# Designing an antibody Fv against a bacterial acylphosphatase

A tryptophan stands out in this site on bacterial acylphosphatase, sharing a helix with aspartates and arginines. The binder, an antibody Fv, covers that helix and reaches a second helix and a neighbouring strand. All structures and outcomes here are model predictions; none comes from an experiment.

Target sequence: MDDGAASGSRARVRAVVRGRVQGVGYRWSARIAAERLALGGFATNRPDGSVLVEAEGPPADVDALLDWLRRGPPGALVTAVDAESVPPDGDTVFRII

Starting Fv: VH: QVQLVQSGAEVKKPGSSVKVSCKASGGTSKISIISWVRQAPGQGLEWMGWIWPIFDQINYAQKFQGRVIITADESSNTAYMELNSLKSEDTAVYYCAKRPHFLNQKTTTELYNALDIWGQGTMVTVSS VL: DIVLTQTPLSLPVSLGDQASISCRSSQSLLYEEENDNLHWYLQKPGQSPKLLIYKVSNRASGVPDRFSGSGSGTDFTLKISRVEAEDLGVYFCSQELGGTGYTFGAGTKLELK

Backbone model:
Amino acid sequence: MDDGAASGSRARVRAVVRGRVQGVGYRWSARIAAERLALGGFATNRPDGSVLVEAEGPPADVDALLDWLRRGPPGALVTAVDAESVPPDGDTVFRII
Amino acid sequence: QVQLVQSGAEVKKPGSSVKVSCKASGGTSKISIISWVRQAPGQGLEWMGWIWPIFDQINYAQKFQGRVIITADESSNTAYMELNSLKSEDTAVYYCAKRPHFLNQKTTTELYNALDIWGQGTMVTVSS
Amino acid sequence: DIVLTQTPLSLPVSLGDQASISCRSSQSLLYEEENDNLHWYLQKPGQSPKLLIYKVSNRASGVPDRFSGSGSGTDFTLKISRVEAEDLGVYFCSQELGGTGYTFGAGTKLELK
């Protein structure tokens, strides 16, 4: 059983997803995944073809989203995900921007 | 710090079924992708399938399609693998395994899908 | 299906020897000039497999620097610069291209002469 965020607080990650990840429904699917995990944050396409994702919430749920990011939806081919912890921003909803 | 703890060894007759459990504990305890891998005595590793409980997704290796049922109970953080119509060649150690836990990384870290966390294995012996 | 072929299947060594184990894939594992899905495991007798090298050349946590991985496309190599007693066991290569299922090589048993 997860005890919530680290020390009862929230975790936030910033992840850069590379591969064939734009134009394949990646951001939409990431939003669905984040909503099932009740995470706040965002997903956005970057000009270099990558998808930037930030997600925030209980650490166990954030970690579960990281598992999803490495695979993505069926039409995607994810070749790399670089992730790092960042300070929580207070997001309670997940948006595509 | 995440551990996968499996149920104990089993002895089964041909034609019966076995159900092996795999409980995740420690660290973050929410089940993510869990794979099942078996190893017959003196043989190599065979991937059987994985389950992704949060998204209700399951993928079975073709060799086991129709005989294996992989399930999960999110409330208990436990995954299960059931193998039906057992034969003597199903005698093996059955492992659950998952990718590493990446939270609390201080610097940018590349995520990967290699199976880094393994259960202790469950010996299933099928003999008449 | 992608088949991984390991050679040799048995590798007798003396302690202190250099050891080299090959893994050949039936299909290129290269995607957009990246080789990111071939991994190496060590299984000691009576134990679960342990990850040694992920994504061709990256050592897993706690793995000594005497282990190194290399290769590209279809041909990959694991090297041990100086074999120690704790290195004995069976080595497996593995792949999971594109997040599909996993396949494993048949294993290479590193054992004393």

Numbering is sequential along each chain rather than by an antibody scheme. Binder residues are marked heavy or light, and unmarked residues are the target's. Each mutant is compared with the template, the best design so far, and its mutations carry forward only where stated.

## Mutant 1

Heavy H101N replaces a CDR-H3 histidine that touches and hydrogen-bonds to Asp63. Predicted affinity is essentially unchanged. Asparagine keeps the contact without the hydrogen bond, which suggests that the bond contributes little here.

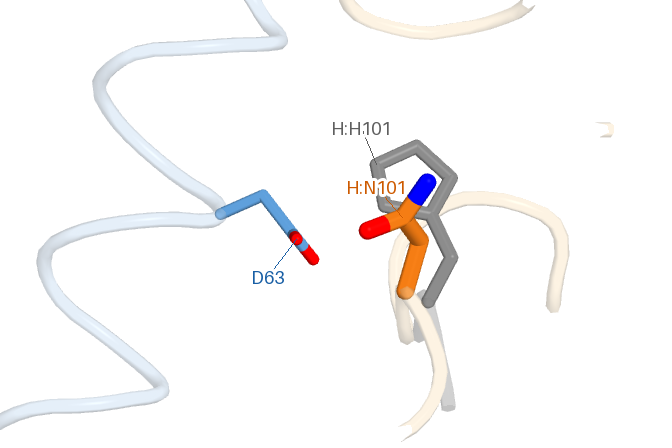
Heavy H101N beside Asp63, with the old side chain gray, the new one orange and the target residue blue. In every panel, a dashed line is a polar contact in that particular model; some don't hold up in repeat predictions, and the text doesn't count them.

## Mutant 2

Heavy L103A, T109L and L111P all lie in CDR-H3. Heavy Leu103 touches Pro59 and Asp63, while heavy Thr109 and heavy Leu111 pair backbone to backbone with Ala83 and Val81, respectively. The mutant ranks far lower and cannot be placed reliably on the target. Proline lacks an amide hydrogen and may break the strand pairing, though its effect is not isolated.

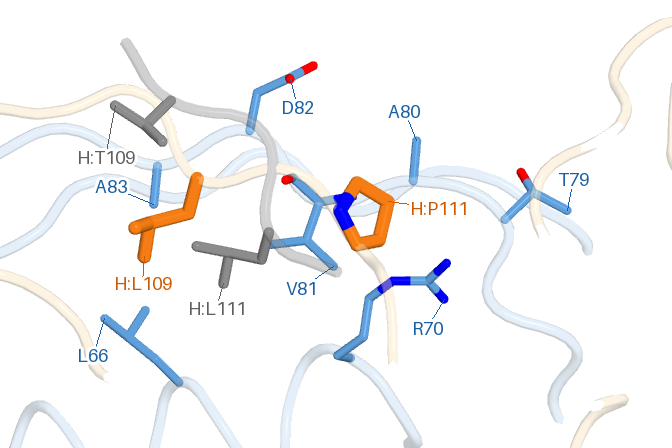
Heavy L111P and T109L laid onto the template's pose, near Leu66, Val81 and Ala83.

## Mutant 3

Heavy R99G, T108K and L111V change CDR-H3 residues that, in turn, form a salt bridge with Asp67, hydrogen-bond to Glu84 and nestle against Leu66, Val81 and Ala83. Predicted affinity falls sharply. No dependable pose emerges, perhaps because charge pairing and hydrophobic packing suffer together.

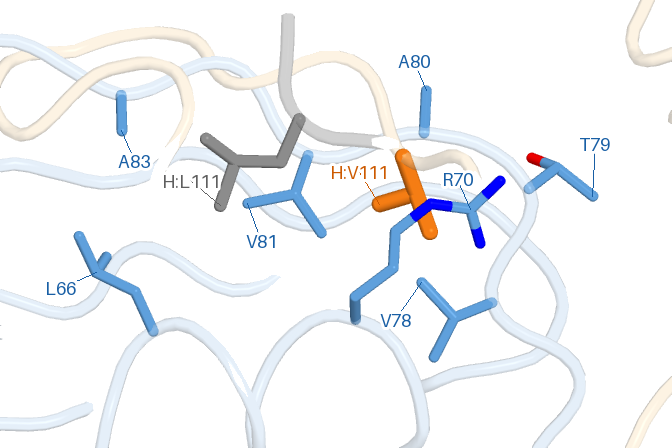
Heavy L111V laid onto the template's pose, near Leu66, Val81 and Ala83.

## Mutant 4

Heavy I33Q replaces a CDR-H1 isoleucine that only grazes Asp67. Predicted affinity rises, and this mutant becomes the template. The glutamine's backbone hydrogen-bonds to Asp67, as does heavy Trp52, while heavy Ser32 loses its bond there. A polar residue probably settles better against this charged helix face.

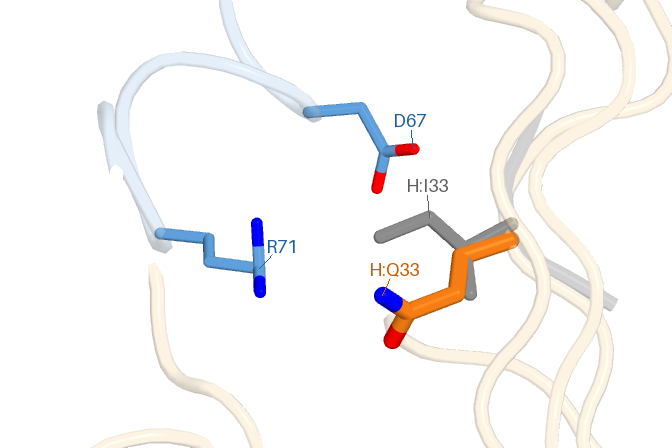
Heavy I33Q with Asp67 and Arg71.

## Mutant 5

Heavy T109I alters the threonine whose backbone pairs with Ala83. The mutant scores below the template. Isoleucine keeps the pairing and adds packing against Val13, Leu66, Ala83 and Glu84, but heavy Gln33, heavy Trp52 and heavy Arg99 lose hydrogen bonds to Asp67. The local gain seems to cost a good fit on the helix.

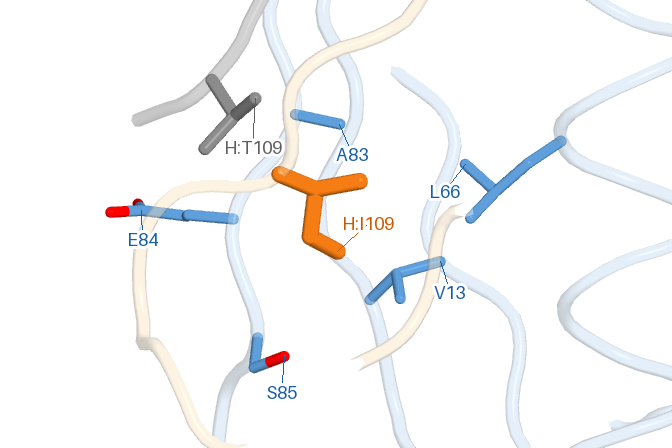
Heavy T109I among Val13, Leu66, Ala83 and Glu84.

## Mutant 6

Heavy S32R and R99G come with light Y31F. The CDR-H1 serine brushes Asp67, the arginine pairs with it, and the CDR-L1 tyrosine covers Gly19, Arg20, Leu77 and Thr79. Predicted affinity decreases greatly. Heavy Arg32 forms salt bridges with Asp63 and Asp67, but the glycine has no stable contact and the phenylalanine loses Arg20. An arginine supplied from CDR-H1 apparently cannot offset these losses.

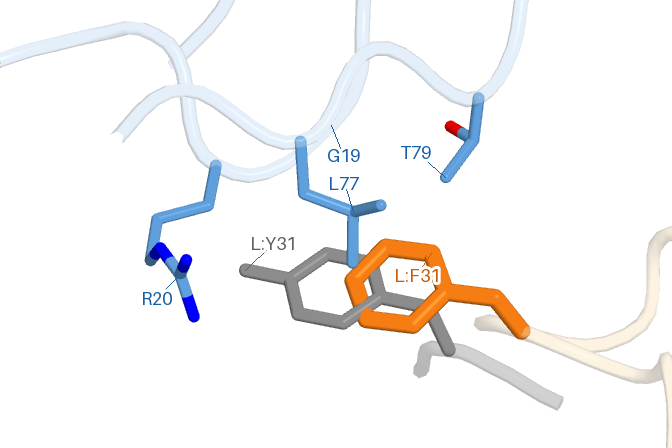
Light Y31F with Gly19, Arg20, Leu77 and Thr79.

## Mutant 7

Heavy N113K replaces a CDR-H3 asparagine hydrogen-bonded to the backbone of Arg70. It is predicted to impair binding severely. The pose becomes uncertain, plausibly because the longer, positive side chain crowds or repels Arg70.

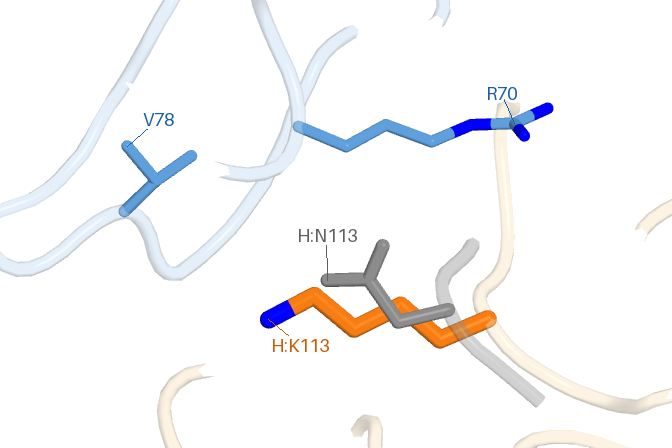
Heavy N113K near Arg70 and Val78.

## Mutant 8

Heavy S32H, W52L and T108K change the serine near Asp67, a CDR-H2 tryptophan against Asp67, Trp68 and Arg71, and the threonine contacting Asp82 and Glu84. The mutant ranks higher and is the new template. Histidine lies against Asp63, Ala64 and Asp67, leucine retains Trp68 and Arg71, and lysine touches Glu84. Heavy Gln33 gains a hydrogen bond to Arg71. Fuller coverage of the helix may explain the gain, but no single mutation can be credited.

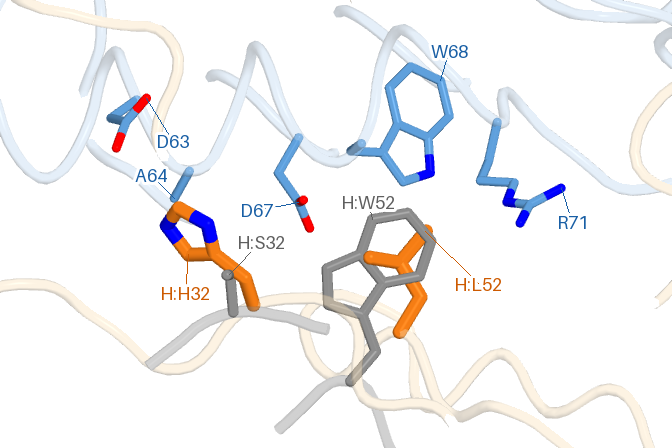
Heavy W52L and S32H with Asp63, Ala64, Asp67, Trp68 and Arg71.

## Mutant 9

Heavy K30T removes the CDR-H1 lysine that forms a salt bridge with Asp61. Predicted affinity decreases. Threonine makes no lasting contact, and heavy Gln33 loses its bonds to Asp67 and Arg71. Reaching Asp61 probably takes a long, positive side chain.

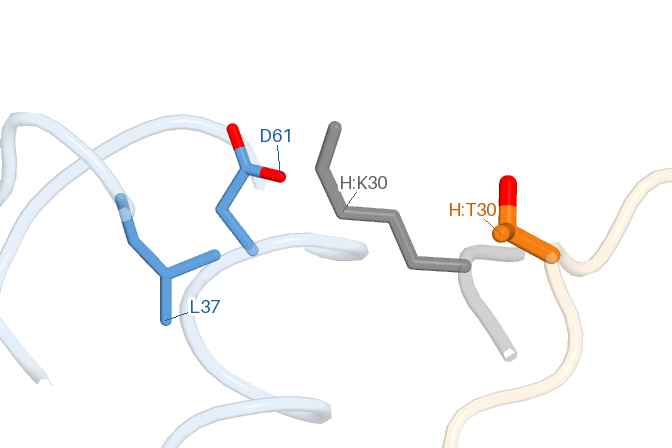
Heavy K30T near Leu37 and Asp61.

## Mutant 10

Heavy F55M, H101N and F102Y alter a CDR-H2 phenylalanine on Ala33 and Trp68, the histidine bonded to Asp63, and a CDR-H3 phenylalanine contacting Asp63 and Leu66. Predicted affinity increases, and all three enter the template. Methionine extends the packing to Ser29, Ile32 and Arg36, and heavy Asp56 gains a salt bridge with Arg36. Asparagine and tyrosine preserve the earlier contacts. A flexible side chain may fit better between the helices, although methionine is not tested alone.

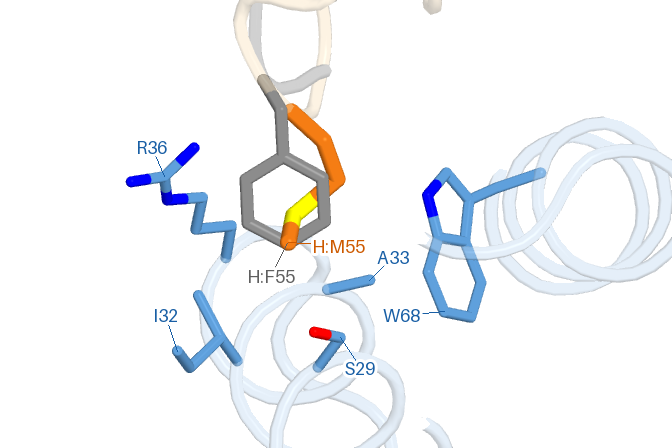
Heavy F55M among Ser29, Ile32, Ala33, Arg36 and Trp68.

## Mutant 11

Heavy W50D, Q57P and K108L replace a CDR-H2 tryptophan on Arg71, a CDR-H2 glutamine hydrogen-bonded to Trp68 and the Gly72 backbone, and the lysine on Glu84. The result scores far below the template. Aspartate pairs with Arg71 and leucine touches Ala83 and Glu84, but proline disengages and heavy Lys30 loses packing. Those losses seem to outweigh the new salt bridge.

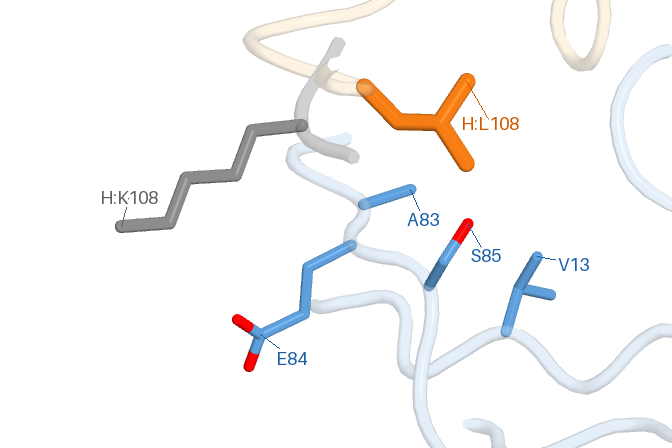
Heavy K108L near Val13, Ala83, Glu84 and Ser85.

## Mutant 12

Heavy Q33T and N101R accompany light Y31V. The glutamine bonds to Asp67 and Arg71, the asparagine bonds to Asp63, and the tyrosine rests on Gly19, Leu77 and Thr79. This combination ranks lower. Threonine bonds to Asp67 but only touches Arg71, arginine merely touches Asp63, and valine reaches just Thr79. Lost hydrogen bonds or reduced light-chain coverage could be responsible.

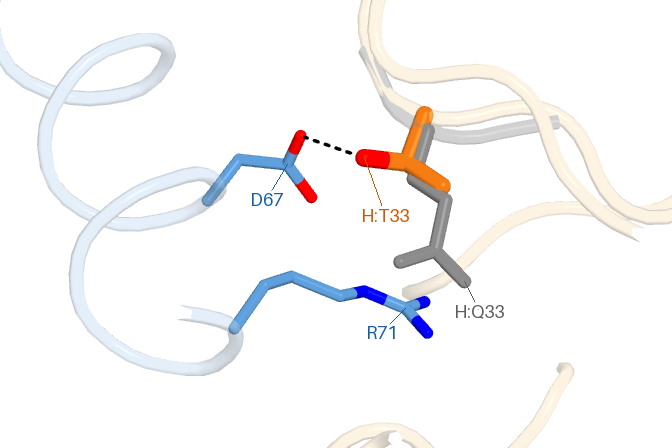
Heavy Q33T with Asp67 and Arg71.

## Mutant 13

Heavy M55F, Q57M and K106G change the methionine between the helices, the glutamine on Trp68, Gly72 and Pro74, and a CDR-H3 lysine skimming Ser85. Predicted affinity falls steeply. Phenylalanine trades Ser29, Ile32 and Arg36 for Leu37 and Ala64, heavy Met57 only touches Trp68, and glycine remains peripheral. As in mutant 11, losing the glutamine's hydrogen bonds may contribute.

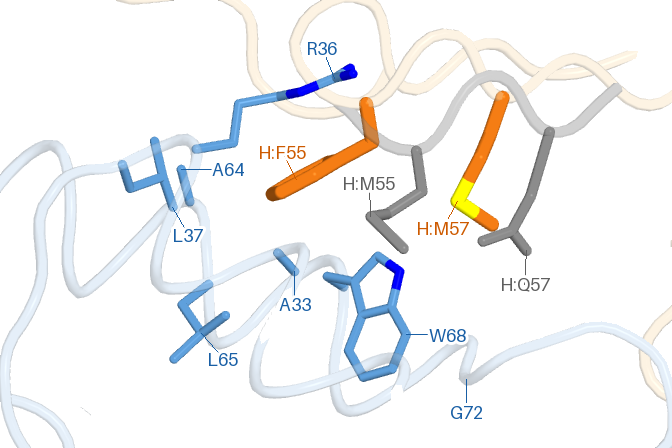
Heavy M55F and Q57M with Ala33, Leu37, Ala64, Trp68 and Gly72.

## Mutant 14

Light G98Y adds a ring to a CDR-L3 position that hardly reaches Leu77. The mutant ranks level with the template. Tyrosine lies against Leu77, Val78 and Thr79, and the contacts do not explain why this brings no gain.

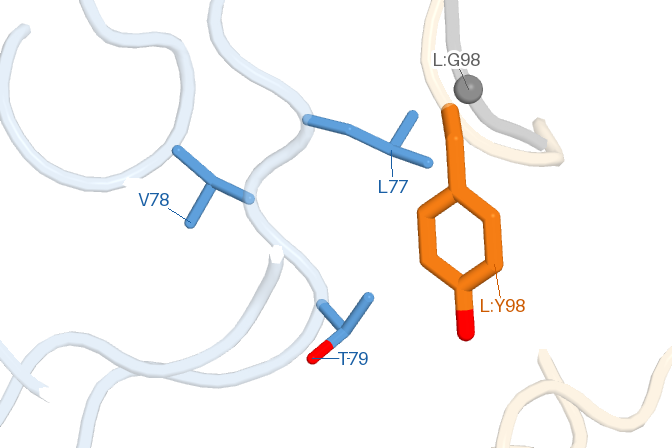
Light G98Y beside Leu77, Val78 and Thr79.

## Mutant 15

Heavy Q33I restores the starting isoleucine in place of the glutamine bonded to Asp67 and Arg71. The reversal is predicted to impair binding greatly. Isoleucine touches both residues but bonds to neither, supporting the idea that this spot favors a polar partner.

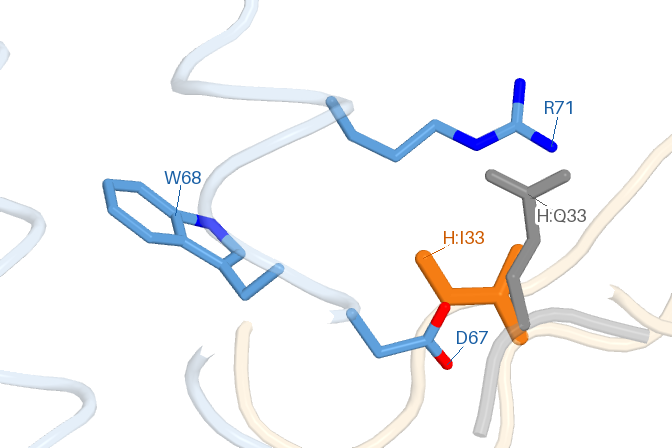
Heavy Q33I with Asp67, Trp68 and Arg71.

## Mutant 16

Heavy R99G, now alone, removes the arginine that engages both the carboxylate and the backbone of Asp67. Predicted affinity decreases sharply. Glycine holds no contact, and heavy Lys30 also loses packing. The arginine appears to anchor the interface, so its loss probably contributes to the results for mutants 3 and 6.

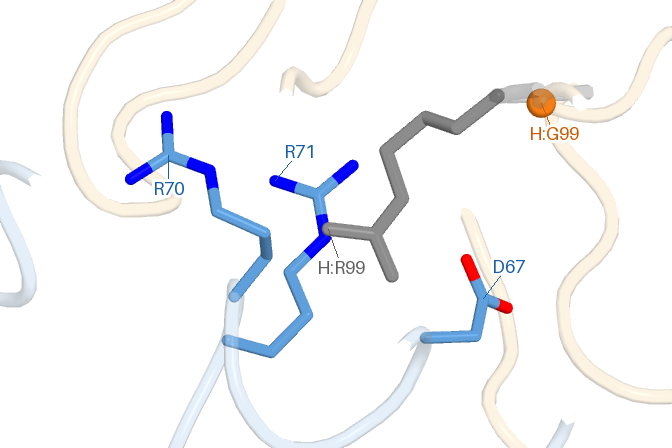
Heavy R99G near Asp67, Arg70 and Arg71.

## Mutant 17

Heavy K30R and N113D join light G99L. The lysine pairs with Asp61 and touches Leu37 and Ala64, the asparagine rests on Arg70, and the CDR-L3 glycine grazes Arg71. Predicted affinity holds about steady. Arginine reproduces the lysine's contacts, aspartate adds a salt bridge with Arg70, and leucine just brushes Arg20. The new bridge may do little more than repay the cost of shedding water.

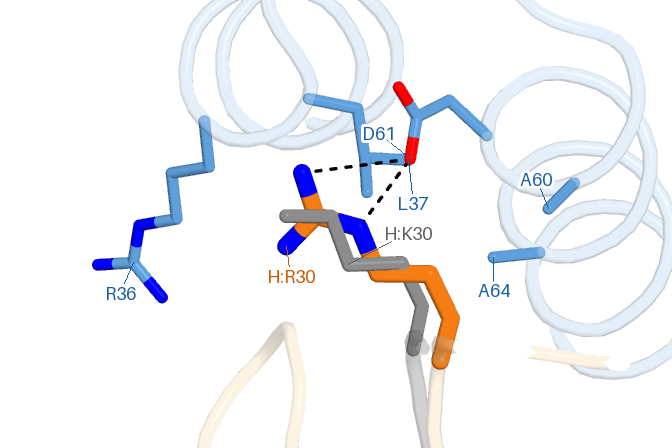
Heavy K30R with Leu37, Asp61 and Ala64.

## Mutant 18

Heavy M55I and N101K, with light Y31S, replace the methionine between the helices, the asparagine bonded to Asp63, and the tyrosine over Gly19, Leu77 and Thr79. The mutant ranks much lower. Isoleucine keeps only Ala33 and Trp68, lysine scarcely meets Asp63, and serine loses contact. The decline may reflect thinner contact at all three sites.

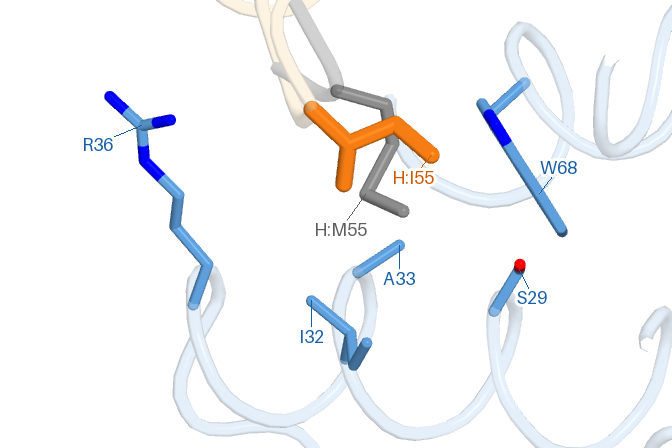
Heavy M55I among Ser29, Ile32, Ala33, Arg36 and Trp68.

## What the target wants from a binder

Mutant 10 is the best design overall and ranks far above the start, with a confidently predicted interface. It carries heavy S32H, I33Q, W52L, F55M, H101N, F102Y and T108K, with the light chain unchanged.

Final Fv: VH: QVQLVQSGAEVKKPGSSVKVSCKASGGTSKIHQISWVRQAPGQGLEWMGWILPIMDQINYAQKFQGRVIITADESSNTAYMELNSLKSEDTAVYYCAKRPNYLNQKTKTELYNALDIWGQGTMVTVSS VL: DIVLTQTPLSLPVSLGDQASISCRSSQSLLYEEENDNLHWYLQKPGQSPKLLIYKVSNRASGVPDRFSGSGSGTDFTLKISRVEAEDLGVYFCSQELGGTGYTFGAGTKLELK

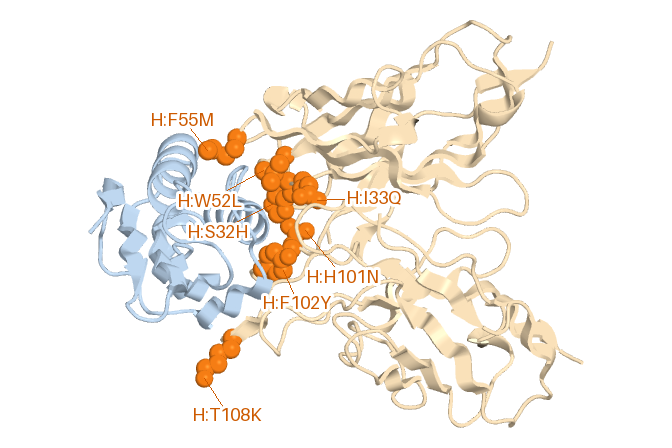
The final complex, with the target pale blue, the binder pale orange and side chains that differ from the start as orange spheres.

The predictions favor charged and polar partners along the helix bearing Trp68. Single mutations give the clearest support: arginine at heavy 99 for Asp67, glutamine at heavy 33 for Asp67 and Arg71, and lysine at heavy 30 for Asp61, where arginine also seems tolerated.

Combined mutations point, less certainly, to methionine at heavy 55 between the helices, glutamine at heavy 57 for Trp68 and Gly72, and tyrosine at light 31 over Leu77 and Thr79. The favored designs also pair the CDR-H3 backbone with the Val81–Ser85 strand, using threonine at heavy 109 and leucine at heavy 111.

The predictions disfavor glycine at heavy 99, threonine at heavy 30, isoleucine at heavy 33 or 109, lysine at heavy 113 beside Arg70, and probably proline in the paired strand. Added packing or a new salt bridge does not reliably raise predicted affinity, especially when the bonds around Asp67 are lost in exchange.